Nanobody substitutions around a loop phenylalanine of a response regulator

A phenylalanine, flanked in a loop by a glutamate and a methionine, was the most distinctive residue of this site. The target was a response regulator receiver protein from Desulfococcus, possibly a single domain of it, and the binder was a 122-residue nanobody. All structures and outcomes here were computed, and none was measured in an experiment.

Target sequence: MVNPSPAPIELLLVDDEADFVSVLSKRLEKRGIRVTACLSGSDAVQEFLKKDFDVILLDLKMEFMDGIEVLKVVKETKPHIPVFMITGHGSVEEAQLGVDCGAVECLPKPYEIQDLLQKIQEAVSSRKESIHG

Starting nanobody: QVQLAESGGGLVQAGGSLRLSCAASGRTSNLKEMGWFRQAPGKERDFVAGIIVALGYTYYADSVKGRFTITRDNYKNTLYLQMDSLKPEDTAVYYCKGVLQGPNPYEREDVWGQGTLVTVSS

Folding the sequences together gives this model.
């Protein structure tokens, strides 16, 4: 990124793997994104109800409150926030369920960081454009 | 230093109802989340229902939605699972689980009850 946006993108990252969260958060922050990280679905719900985010990256499979359930809460309360599901488990049915429940896309682990950044930028821009008036 | 004790399991006919209880004791103020899991013979333990303690928000596995209701009595520190319209496939050992804030902000401590057997006959 040659010029970051005037305001940093606020991103919520939800995944129960602490090392993955730590590494991805640092990579995104290096590129000017402000990351709030949660290691569980229940913590994520509490965070997004307290403050606004421009985008959510959400692990599909977690114990207790899994990614599909978190997605449903987001779409019930703040439906315009784009949500990307991420998965290393490869369940086609659950990936499709995520999209059917309103996720923008389900992305694999491992990821290409430049591709992820492009998808984040496009989703944030598309949210802005869907507000007509 | 939280202990969980389940009760209320038993034998019931299909279409019947049971109410499971999970009494929490000890330093229960640290509980962040509670829920029910079940394990059928030869199967892995599956999520049934959960509650976010601070919010009172409840959520369910699709297989039990509309039939099971999770509630929590904050005064008694007791979690309940009301199971209605029971089916033979609901037969399992039901476990109560609690999640506590660990010593570090990113650490969580799991506590499990001993389990209570629910058998649903056709």
């Amino acid at each position: 990124m040659v010029n970051p946006s005037p305001a940093p993108i606020e991103l919520l990252l939800v995944d129960d793997e602490a090392d993955f969260v730590s590494v991805l958060s640092k990579r995104l922050e290096k590129r000017g994104i402000r990351v709030t990280a949660c290691l569980s679905g229940s913590d994520a719900v509490q965070e997004f109800l307290k403050k606004d985010f421009d985008v959510i990256l959400l692990d599909l499979k977690m114990e207790f409150m899994d990614g599909i359930e978190v997605l449903k809460v987001v779409k019930e309360t703040k439906p315009h926030i784009p949500v990307f599901m991420i998965t290393g488990h490869g369940s086609v049915e659950e990936a499709q369920l995520g999209v059917d429940c309103g996720a923008v896309e389900c992305l694999p682990k491992p990821y290409e960081i430049q591709d992820l950044l492009q998808k984040i930028q496009e989703a944030v821009s598309s949210r802005k454009e869907s507000i007509h008036g | 230093q939280v202990q969980l004790a389940e009760s209320g399991g038993g034998l019931v006919q299909a279409g019947g109802s049971l109410r499971l209880s999970c009494a929490a004791s000890g330093r229960t103020s640290n509980l962040k989340e509670m829920g029910w899991f079940r394990q059928a013979p030869g199967k892995e333990r599956d999520f049934v229902a959960g509650i976010i303690v601070a919010l009172g928000y409840t959520y369910y596995a699709d297989s039990v939605k509309g039939r099971f209701t999770i509630t929590r009595d904050n005064y008694k520190n007791t979690l309940y699972l009301q199971m209605d319209s029971l089916k033979p496939e609901d037969t399992a050992v039901y476990y109560c689980k609690g999640v506590l804030q660990g010593p570090n902000p990113y650490e969580r401590e799991d506590v499990w009850g001993q389990g209570t057997l629910v058998t649903v006959s056709s």

Residues are numbered sequentially along each chain, without an antibody numbering scheme, and every substitution was in the binder. Each mutant was built on and compared with the reference, meaning the best design up to that point.

In the starting model, the target's Phe64 was surrounded by the binder's Glu33, Phe37, Phe47, Tyr59, Lys97 and Val99. CDR2 lay against the target's Met65 and the helical residues Ser42, Val45, Gln46, Glu69 and Val73. Salt bridges ran to the target's Asp43, Glu63 and Lys72.

The first mutant was p.Gly35Tyr + p.Lys97Arg + p.Arg108His. Gly35 in CDR1 had grazed the target's Phe64. In CDR3, Lys97 had rested on that ring and paired with the target's Glu63, while Arg108 had a hydrogen bond to its Ser40 and a salt bridge to its Asp43. The mutant was predicted to bind far worse, and no reliable pose emerged. A tyrosine in place of glycine may have crowded the phenylalanine, though the other substitutions could also have been responsible.

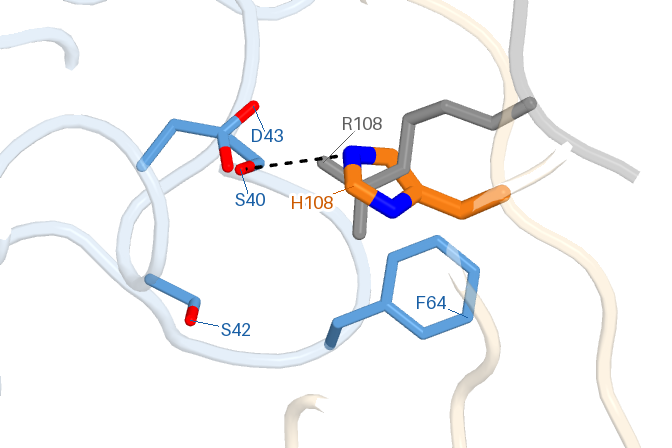
The p.Arg108His substitution near the target's Ser40, Ser42, Asp43 and Phe64, with the old side chain gray, the new one orange and target residues blue. Each close-up shows one of several predicted models, with close polar atoms joined by dashes; the description keeps to bonds found in a majority of the models.

Next came p.Glu33Met + p.Lys97Met. Both old side chains had lain against the target's Phe64, with Glu33 of CDR1 hydrogen-bonded to its Ser42 and Lys97 paired with its Glu63. Predicted binding was much weaker, and the complex could not be modelled with confidence. Methionine keeps a long nonpolar chain but lacks a charged tip, which suggested that covering the ring was not enough.

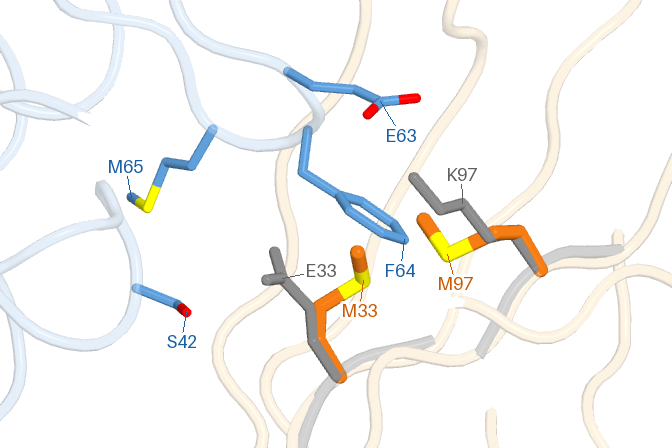
The p.Glu33Met + p.Lys97Met mutant, overlaid on the reference pose, with the target's Ser42, Glu63, Phe64 and Met65.

The mutant p.Lys32Leu + p.Ile52Leu + p.Tyr106Asn involved all three CDRs. Lys32 had formed a salt bridge with the target's Asp43, Ile52 had nestled among its Ser42, Val45, Gln46 and Met65, and Tyr106 had leaned on its Leu39. This design was predicted to bind far more weakly, with no dependable placement. The lost charge, the shifted branch point and the missing ring were all plausible causes.

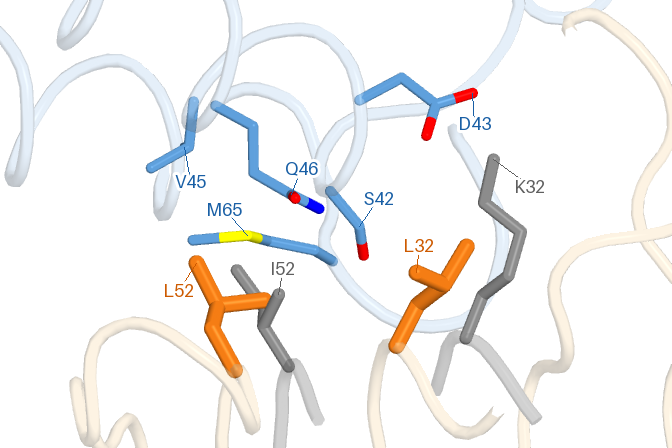
The p.Ile52Leu and p.Lys32Leu substitutions with the target's Ser42, Asp43, Val45, Gln46 and Met65.

In p.Glu33Asp + p.Leu55Ala + p.Tyr59Asn, the target contacts at stake were those of Glu33 with Ser42 and Phe64, Leu55 with Gln46, and Tyr59 with Phe64, Met65 and Glu69. The prediction was for much worse binding, and the pose was uncertain. Every replacement was shorter than the original, so together they probably left too little surface against the target.

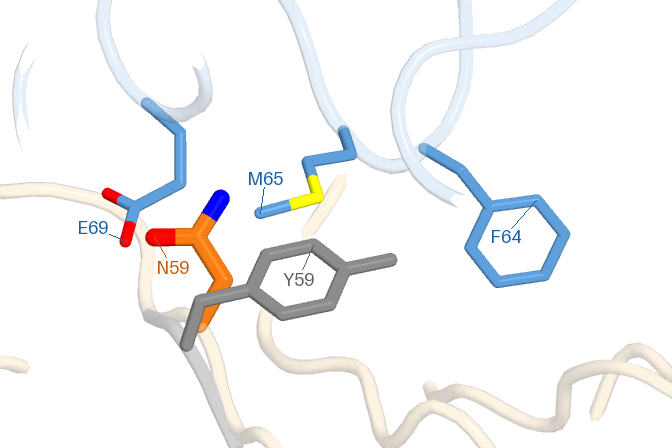
The p.Tyr59Asn substitution, overlaid on the reference pose, beside the target's Phe64, Met65 and Glu69.

Another mutant combined p.Leu55Phe + p.Tyr106Asn + p.Arg108Tyr. Leu55 in CDR2 had touched the target's Gln46, Tyr106 its Leu39, and Arg108 its Ser40 and Asp43. It was predicted to bind far worse and gave no trustworthy complex. The new rings may have fitted poorly, but removing the ring at position 106 could equally have explained the result.

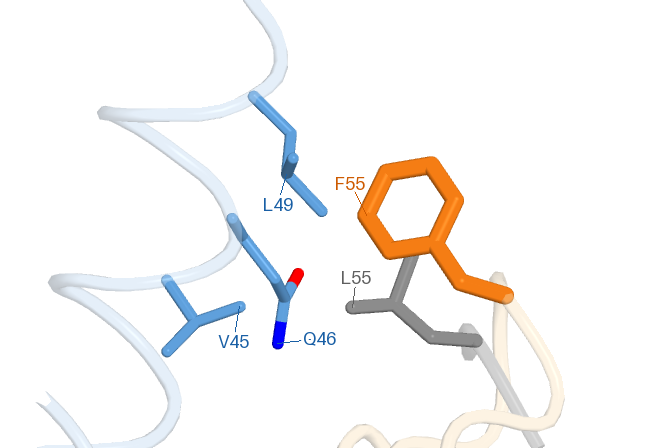
The p.Leu55Phe substitution near the target's Val45, Gln46 and Leu49.

The pair p.Leu55Arg + p.Val99Asn replaced a leucine lying on the target's Gln46 and a CDR3 valine lying on its Phe64. Much weaker binding was predicted, without a well-defined pose. Both substitutions put polar groups where hydrocarbon had met the target, and stripping water from such groups is costly unless they find partners.

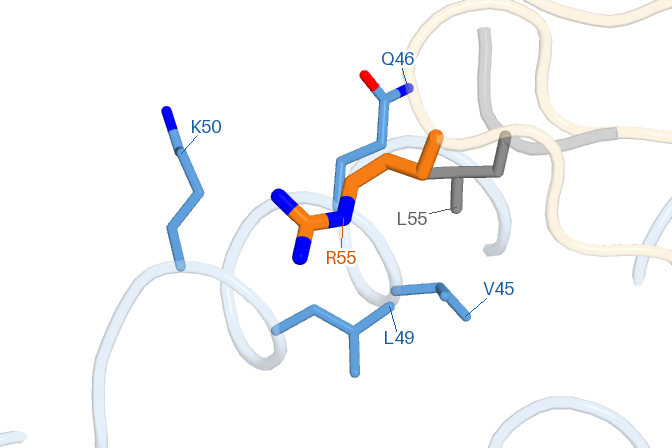
The p.Leu55Arg substitution near the target's Val45, Gln46, Leu49 and Lys50.

With p.Lys32Arg + p.Tyr59Met + p.Tyr106Leu, the old contacts were the salt bridge from Lys32 to the target's Asp43, the packing of Tyr59 on its Phe64, Met65 and Glu69, and that of Tyr106 on its Leu39. The mutant was predicted to bind much worse, and its position on the target was unresolved. Charge and hydrophobicity were broadly preserved, so side-chain shape or the tyrosine hydroxyls may have mattered.

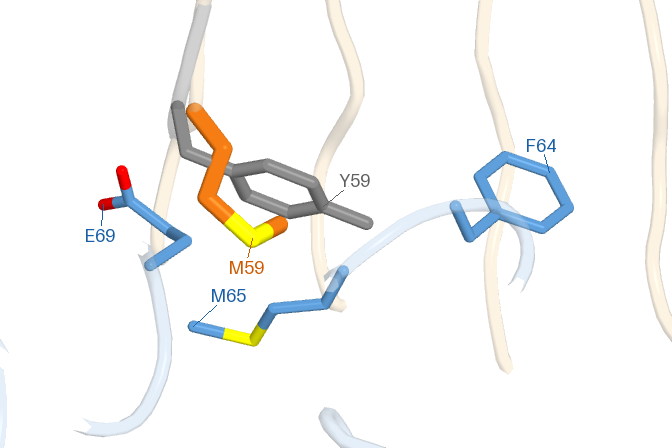
The p.Tyr59Met substitution, overlaid on the reference pose, with the target's Phe64, Met65 and Glu69.

Two tyrosines were exchanged in p.Tyr57Val + p.Tyr106Ile. Tyr57 in CDR2 had covered the target's Met65 and Val73 and hydrogen-bonded to its Glu69, while Tyr106 had met its Leu39. Binding was predicted to be far weaker, and no convincing arrangement was found. Valine could not supply that hydrogen bond, and both branched side chains probably lacked the reach of a ring.

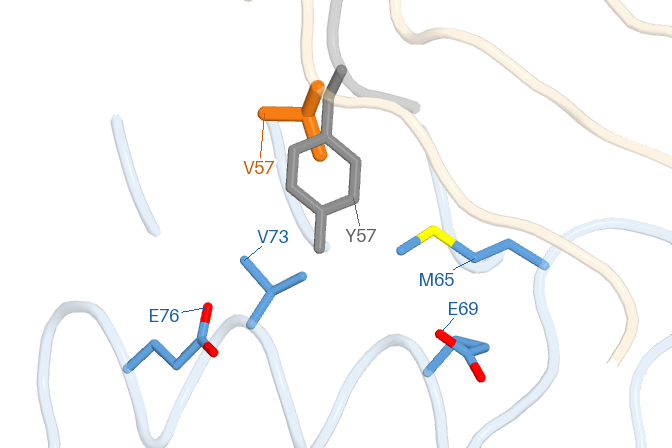
The p.Tyr57Val substitution with the target's Met65, Glu69, Val73 and Glu76.

The mutant p.Val99Ala + p.Gln101Lys + p.Arg108Gln lay wholly in CDR3. Val99 had rested on the target's Phe64, Gln101 had no steady partner, and Arg108 had bonded to the target's Ser40 and Asp43. It was predicted to bind more tightly and became the reference. Ala99 still met Phe64, Lys101 made no lasting contact, and Gln108 only brushed the target's Leu39, Ser40 and Asp43. The arginine's salt bridge was thus dispensable in this combination. Smaller side chains may have let the loop settle more comfortably, but the contacts did not explain the gain or assign it to one substitution.

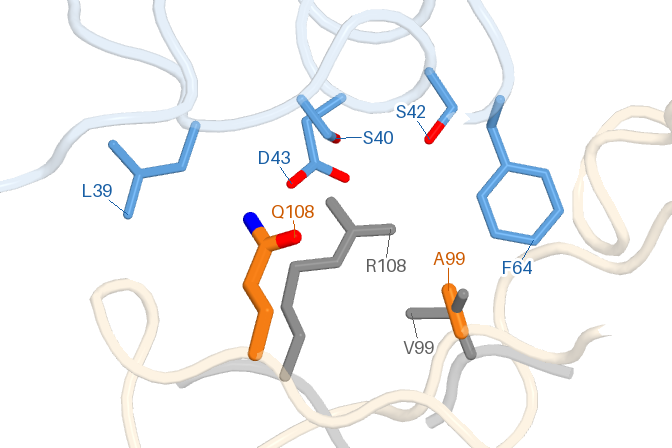
The p.Arg108Gln and p.Val99Ala substitutions with the target's Leu39, Ser40, Ser42, Asp43 and Phe64.

On that background, p.Glu33Asn altered the residue that hydrogen-bonded to the target's Ser42 and lay against its Phe64. This substitution alone was predicted to make binding far worse, leaving no reliable pose. Asparagine is both shorter and neutral. Together with the earlier methionine and aspartate mutants, which carried other substitutions too, this suggested a need for both the length and the carboxylate of glutamate.

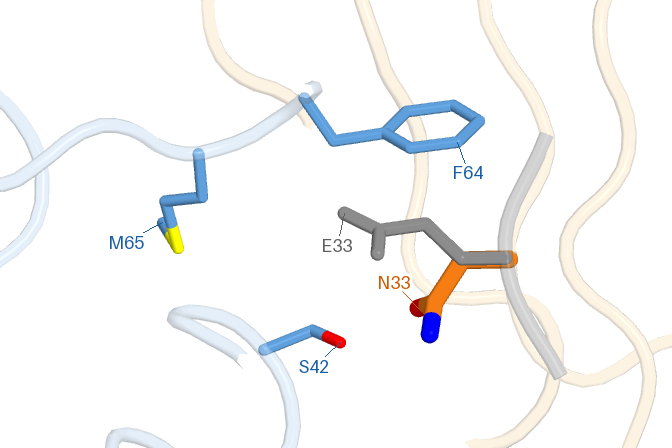
The p.Glu33Asn substitution, overlaid on the reference pose, with the target's Ser42, Phe64 and Met65.

Then came p.Glu33Asp + p.Tyr57Trp + p.Gly98Phe. Glu33 had engaged the target's Ser42 and Phe64, Tyr57 its Met65 and Val73, and Gly98 in CDR3 had skimmed its Phe64. The mutant was predicted to bind much more weakly and could not be placed with confidence. The shortened acid might have sufficed to cause this, although either bulky ring could also have clashed.

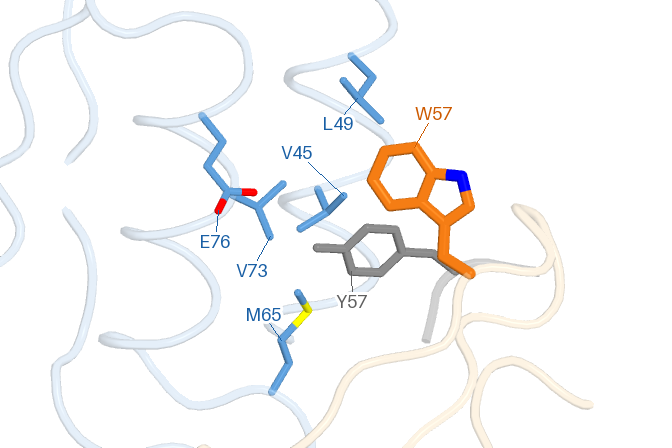
The p.Tyr57Trp substitution among the target's Val45, Leu49, Met65, Val73 and Glu76.

The substitution p.Asp110Ser concerned a CDR3 aspartate that sat close to the target's Glu63, another acid. Better binding was predicted, and it was carried forward. Ser110 had no steady target contact, while elsewhere the binder's Glu33 gained packing against the target's Ser42. Relief of repulsion between the two negative charges was the likely reason, since a small neutral side chain could sit there without opposing Glu63.

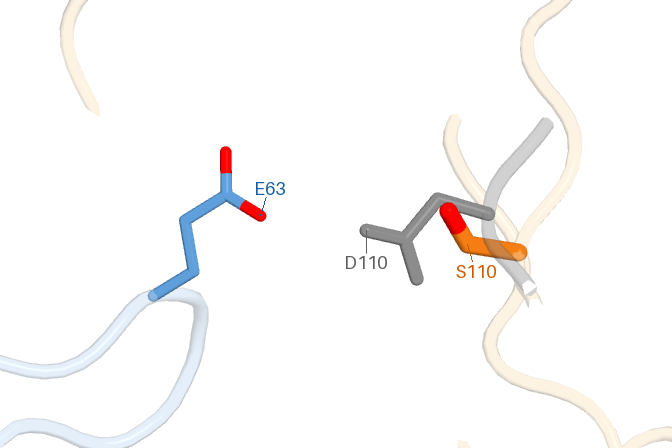
The p.Asp110Ser substitution beside the target's Glu63.

The next mutant was p.Tyr59Phe + p.Tyr106Asn. In the current reference, Tyr59 lay on the target's Phe64, Met65 and Glu69 and hydrogen-bonded to the Met65 backbone, while Tyr106 now rested on the helix carrying the target's Ala18, Val21 and Ser22. The pair was predicted to bind far worse. Phe59 kept the packing but, lacking a hydroxyl, lost the hydrogen bond. Asn106 left the helix and only grazed the target's Leu39, and the binder's Ala99 lost its packing on the target's Phe64. Losses at either tyrosine position could have loosened the interface.

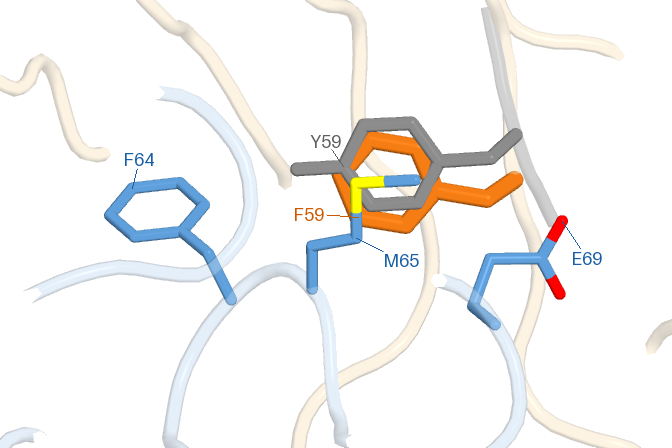
The p.Tyr59Phe substitution with the target's Phe64, Met65 and Glu69.

In CDR2, p.Val53Ile enlarged a residue that had no regular contact with the target. The mutant was predicted to bind about as well as the reference, which was retained. Ile53 made no steady contact either, so the extra carbon presumably had nothing to press against.

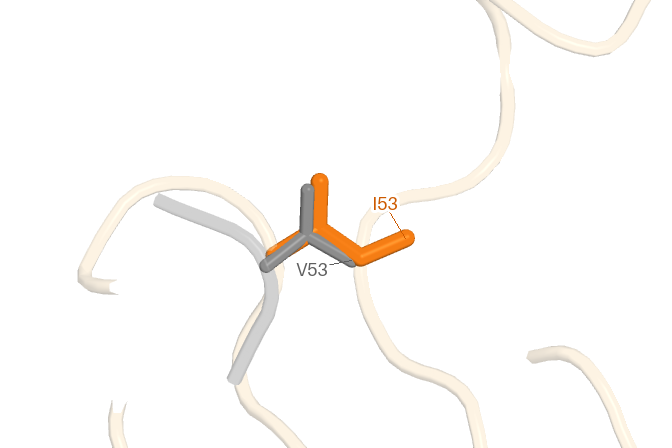
The p.Val53Ile substitution, with no target residue close enough to be drawn.

In p.Met34Val + p.Gly35Asp + p.Tyr106Phe, the two old CDR1 residues had lightly touched the target's Phe64, and Tyr106 had lain on its Ala18, Val21 and Ser22. Predicted binding fell sharply, and no credible pose remained. An acid beside the target's aromatic ring was a plausible cause, though the valine or the missing hydroxyl could have contributed.

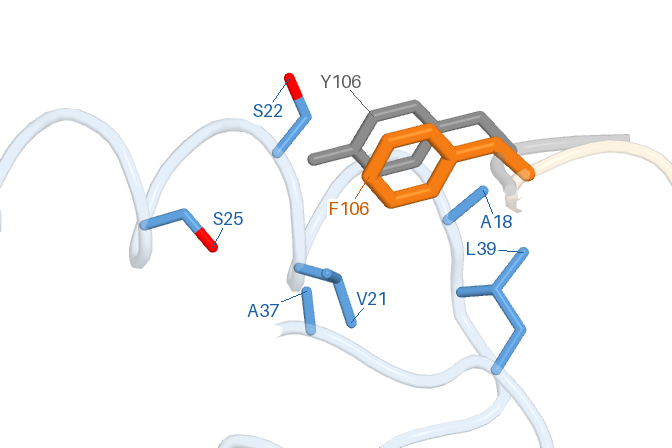
The p.Tyr106Phe substitution with the target's Ala18, Val21, Ser22, Ser25, Ala37 and Leu39.

The combination p.Leu55Tyr + p.Tyr59Leu + p.Tyr106Val followed. Leu55 had touched the target's Gln46, Tyr59 had held its Phe64, Met65 and Glu69, and Tyr106 had covered its Ala18, Val21 and Ser22. This mutant was predicted to bind far more weakly, with an undetermined pose. Leucine at position 59 could not make the hydrogen bond to the target's Met65 backbone, nor could it or Val106 offer a flat ring, so several losses may have added up.

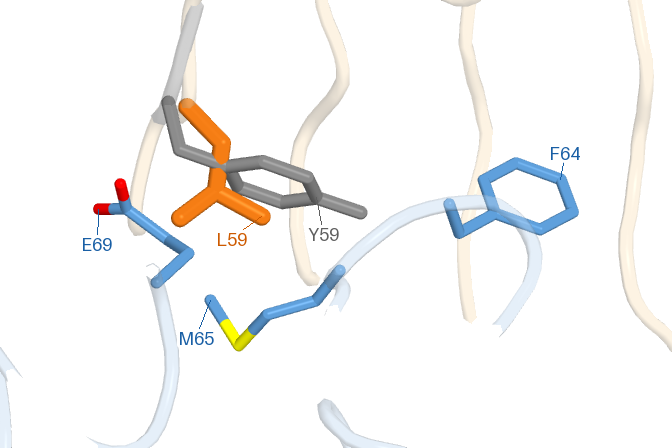
The p.Tyr59Leu substitution, overlaid on the reference pose, with the target's Phe64, Met65 and Glu69.

The pair p.Ser29Phe + p.Gly102Val replaced a CDR1 serine and a CDR3 glycine, neither in steady contact with the target. It was predicted to bind better and became the reference. Neither new side chain made a lasting contact, so the interface offered no explanation. An indirect effect on loop shape or flexibility was possible.

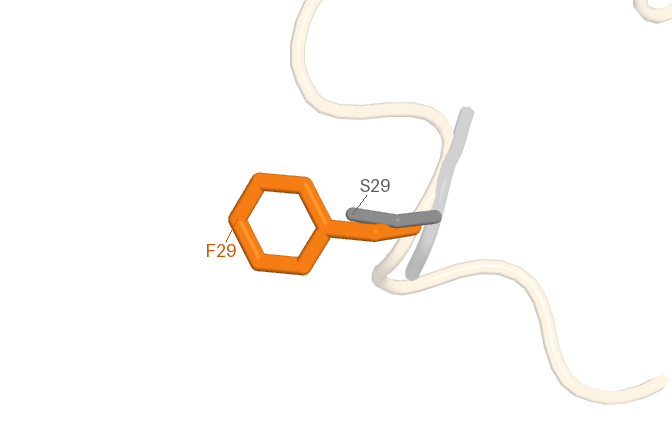
The p.Ser29Phe substitution, with no target residue within drawing range.

The substitution p.Asn30Arg was at a CDR1 position that also lacked a steady target partner. Predicted binding was essentially unchanged, and the reference stood. Arg30 formed no persistent contact, its charge apparently finding no acid to pair with.

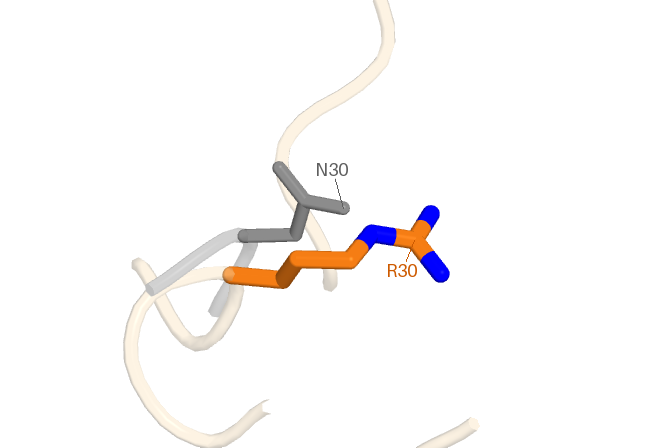
The p.Asn30Arg substitution, with no target residue near enough to be shown.

The best design overall was p.Ser29Phe + p.Val99Ala + p.Gln101Lys + p.Gly102Val + p.Arg108Gln + p.Asp110Ser. It was predicted to bind far better than the starting nanobody, with a confidently modelled interface. In that model, Gln108 lay against the target's Leu39 and hydrogen-bonded to its backbone, and Tyr106 rested on the target's Val21.

Final nanobody: QVQLAESGGGLVQAGGSLRLSCAASGRTFNLKEMGWFRQAPGKERDFVAGIIVALGYTYYADSVKGRFTITRDNYKNTLYLQMDSLKPEDTAVYYCKGALKVPNPYEQESVWGQGTLVTVSS

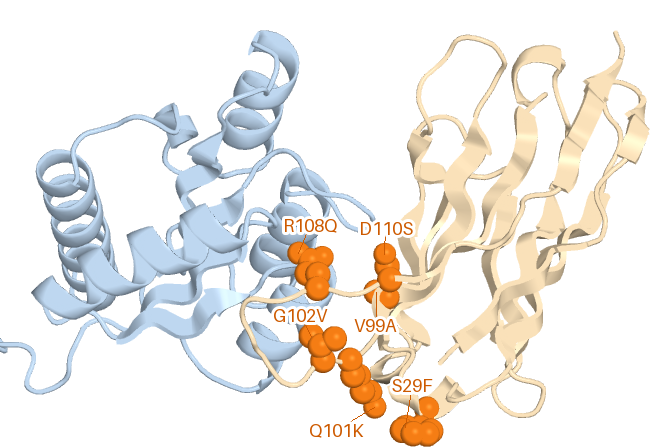
The whole final complex, with the target pale blue, the binder pale orange and the side chains that differ from the start as orange spheres.

The predictions favored a close enclosure of the target's Phe64, built from the binder's aromatic Phe37, Phe47 and Tyr59, a small nonpolar Ala99, and the long side chains of Glu33 and Lys97. Glu33, which also reached the target's Ser42, had the most direct support, since replacing it alone sharply weakened predicted binding. The favored designs also kept Lys97 opposite the target's Glu63 and Lys32 opposite its Asp43, nonpolar Ile52 and Leu55 against the helix bearing its Gln46, Tyr57 and Tyr59 around its Met65 and Glu69, and Tyr106 near its Val21. These residues were changed only in combinations, so their individual importance remained inferred, and the framework phenylalanines were never varied.

The predictions also favored a neutral residue over an acid at position 110, beside the target's Glu63, and accepted glutamine at position 108. A similar like-charge pairing, between the binder's Lys65 and the target's Lys72, remained untested. On the modelled evidence, the things to avoid were shortening or neutralizing Glu33, replacing the interface tyrosines, and putting bulky or polar side chains at positions 35, 98 and 99 around the target's Phe64.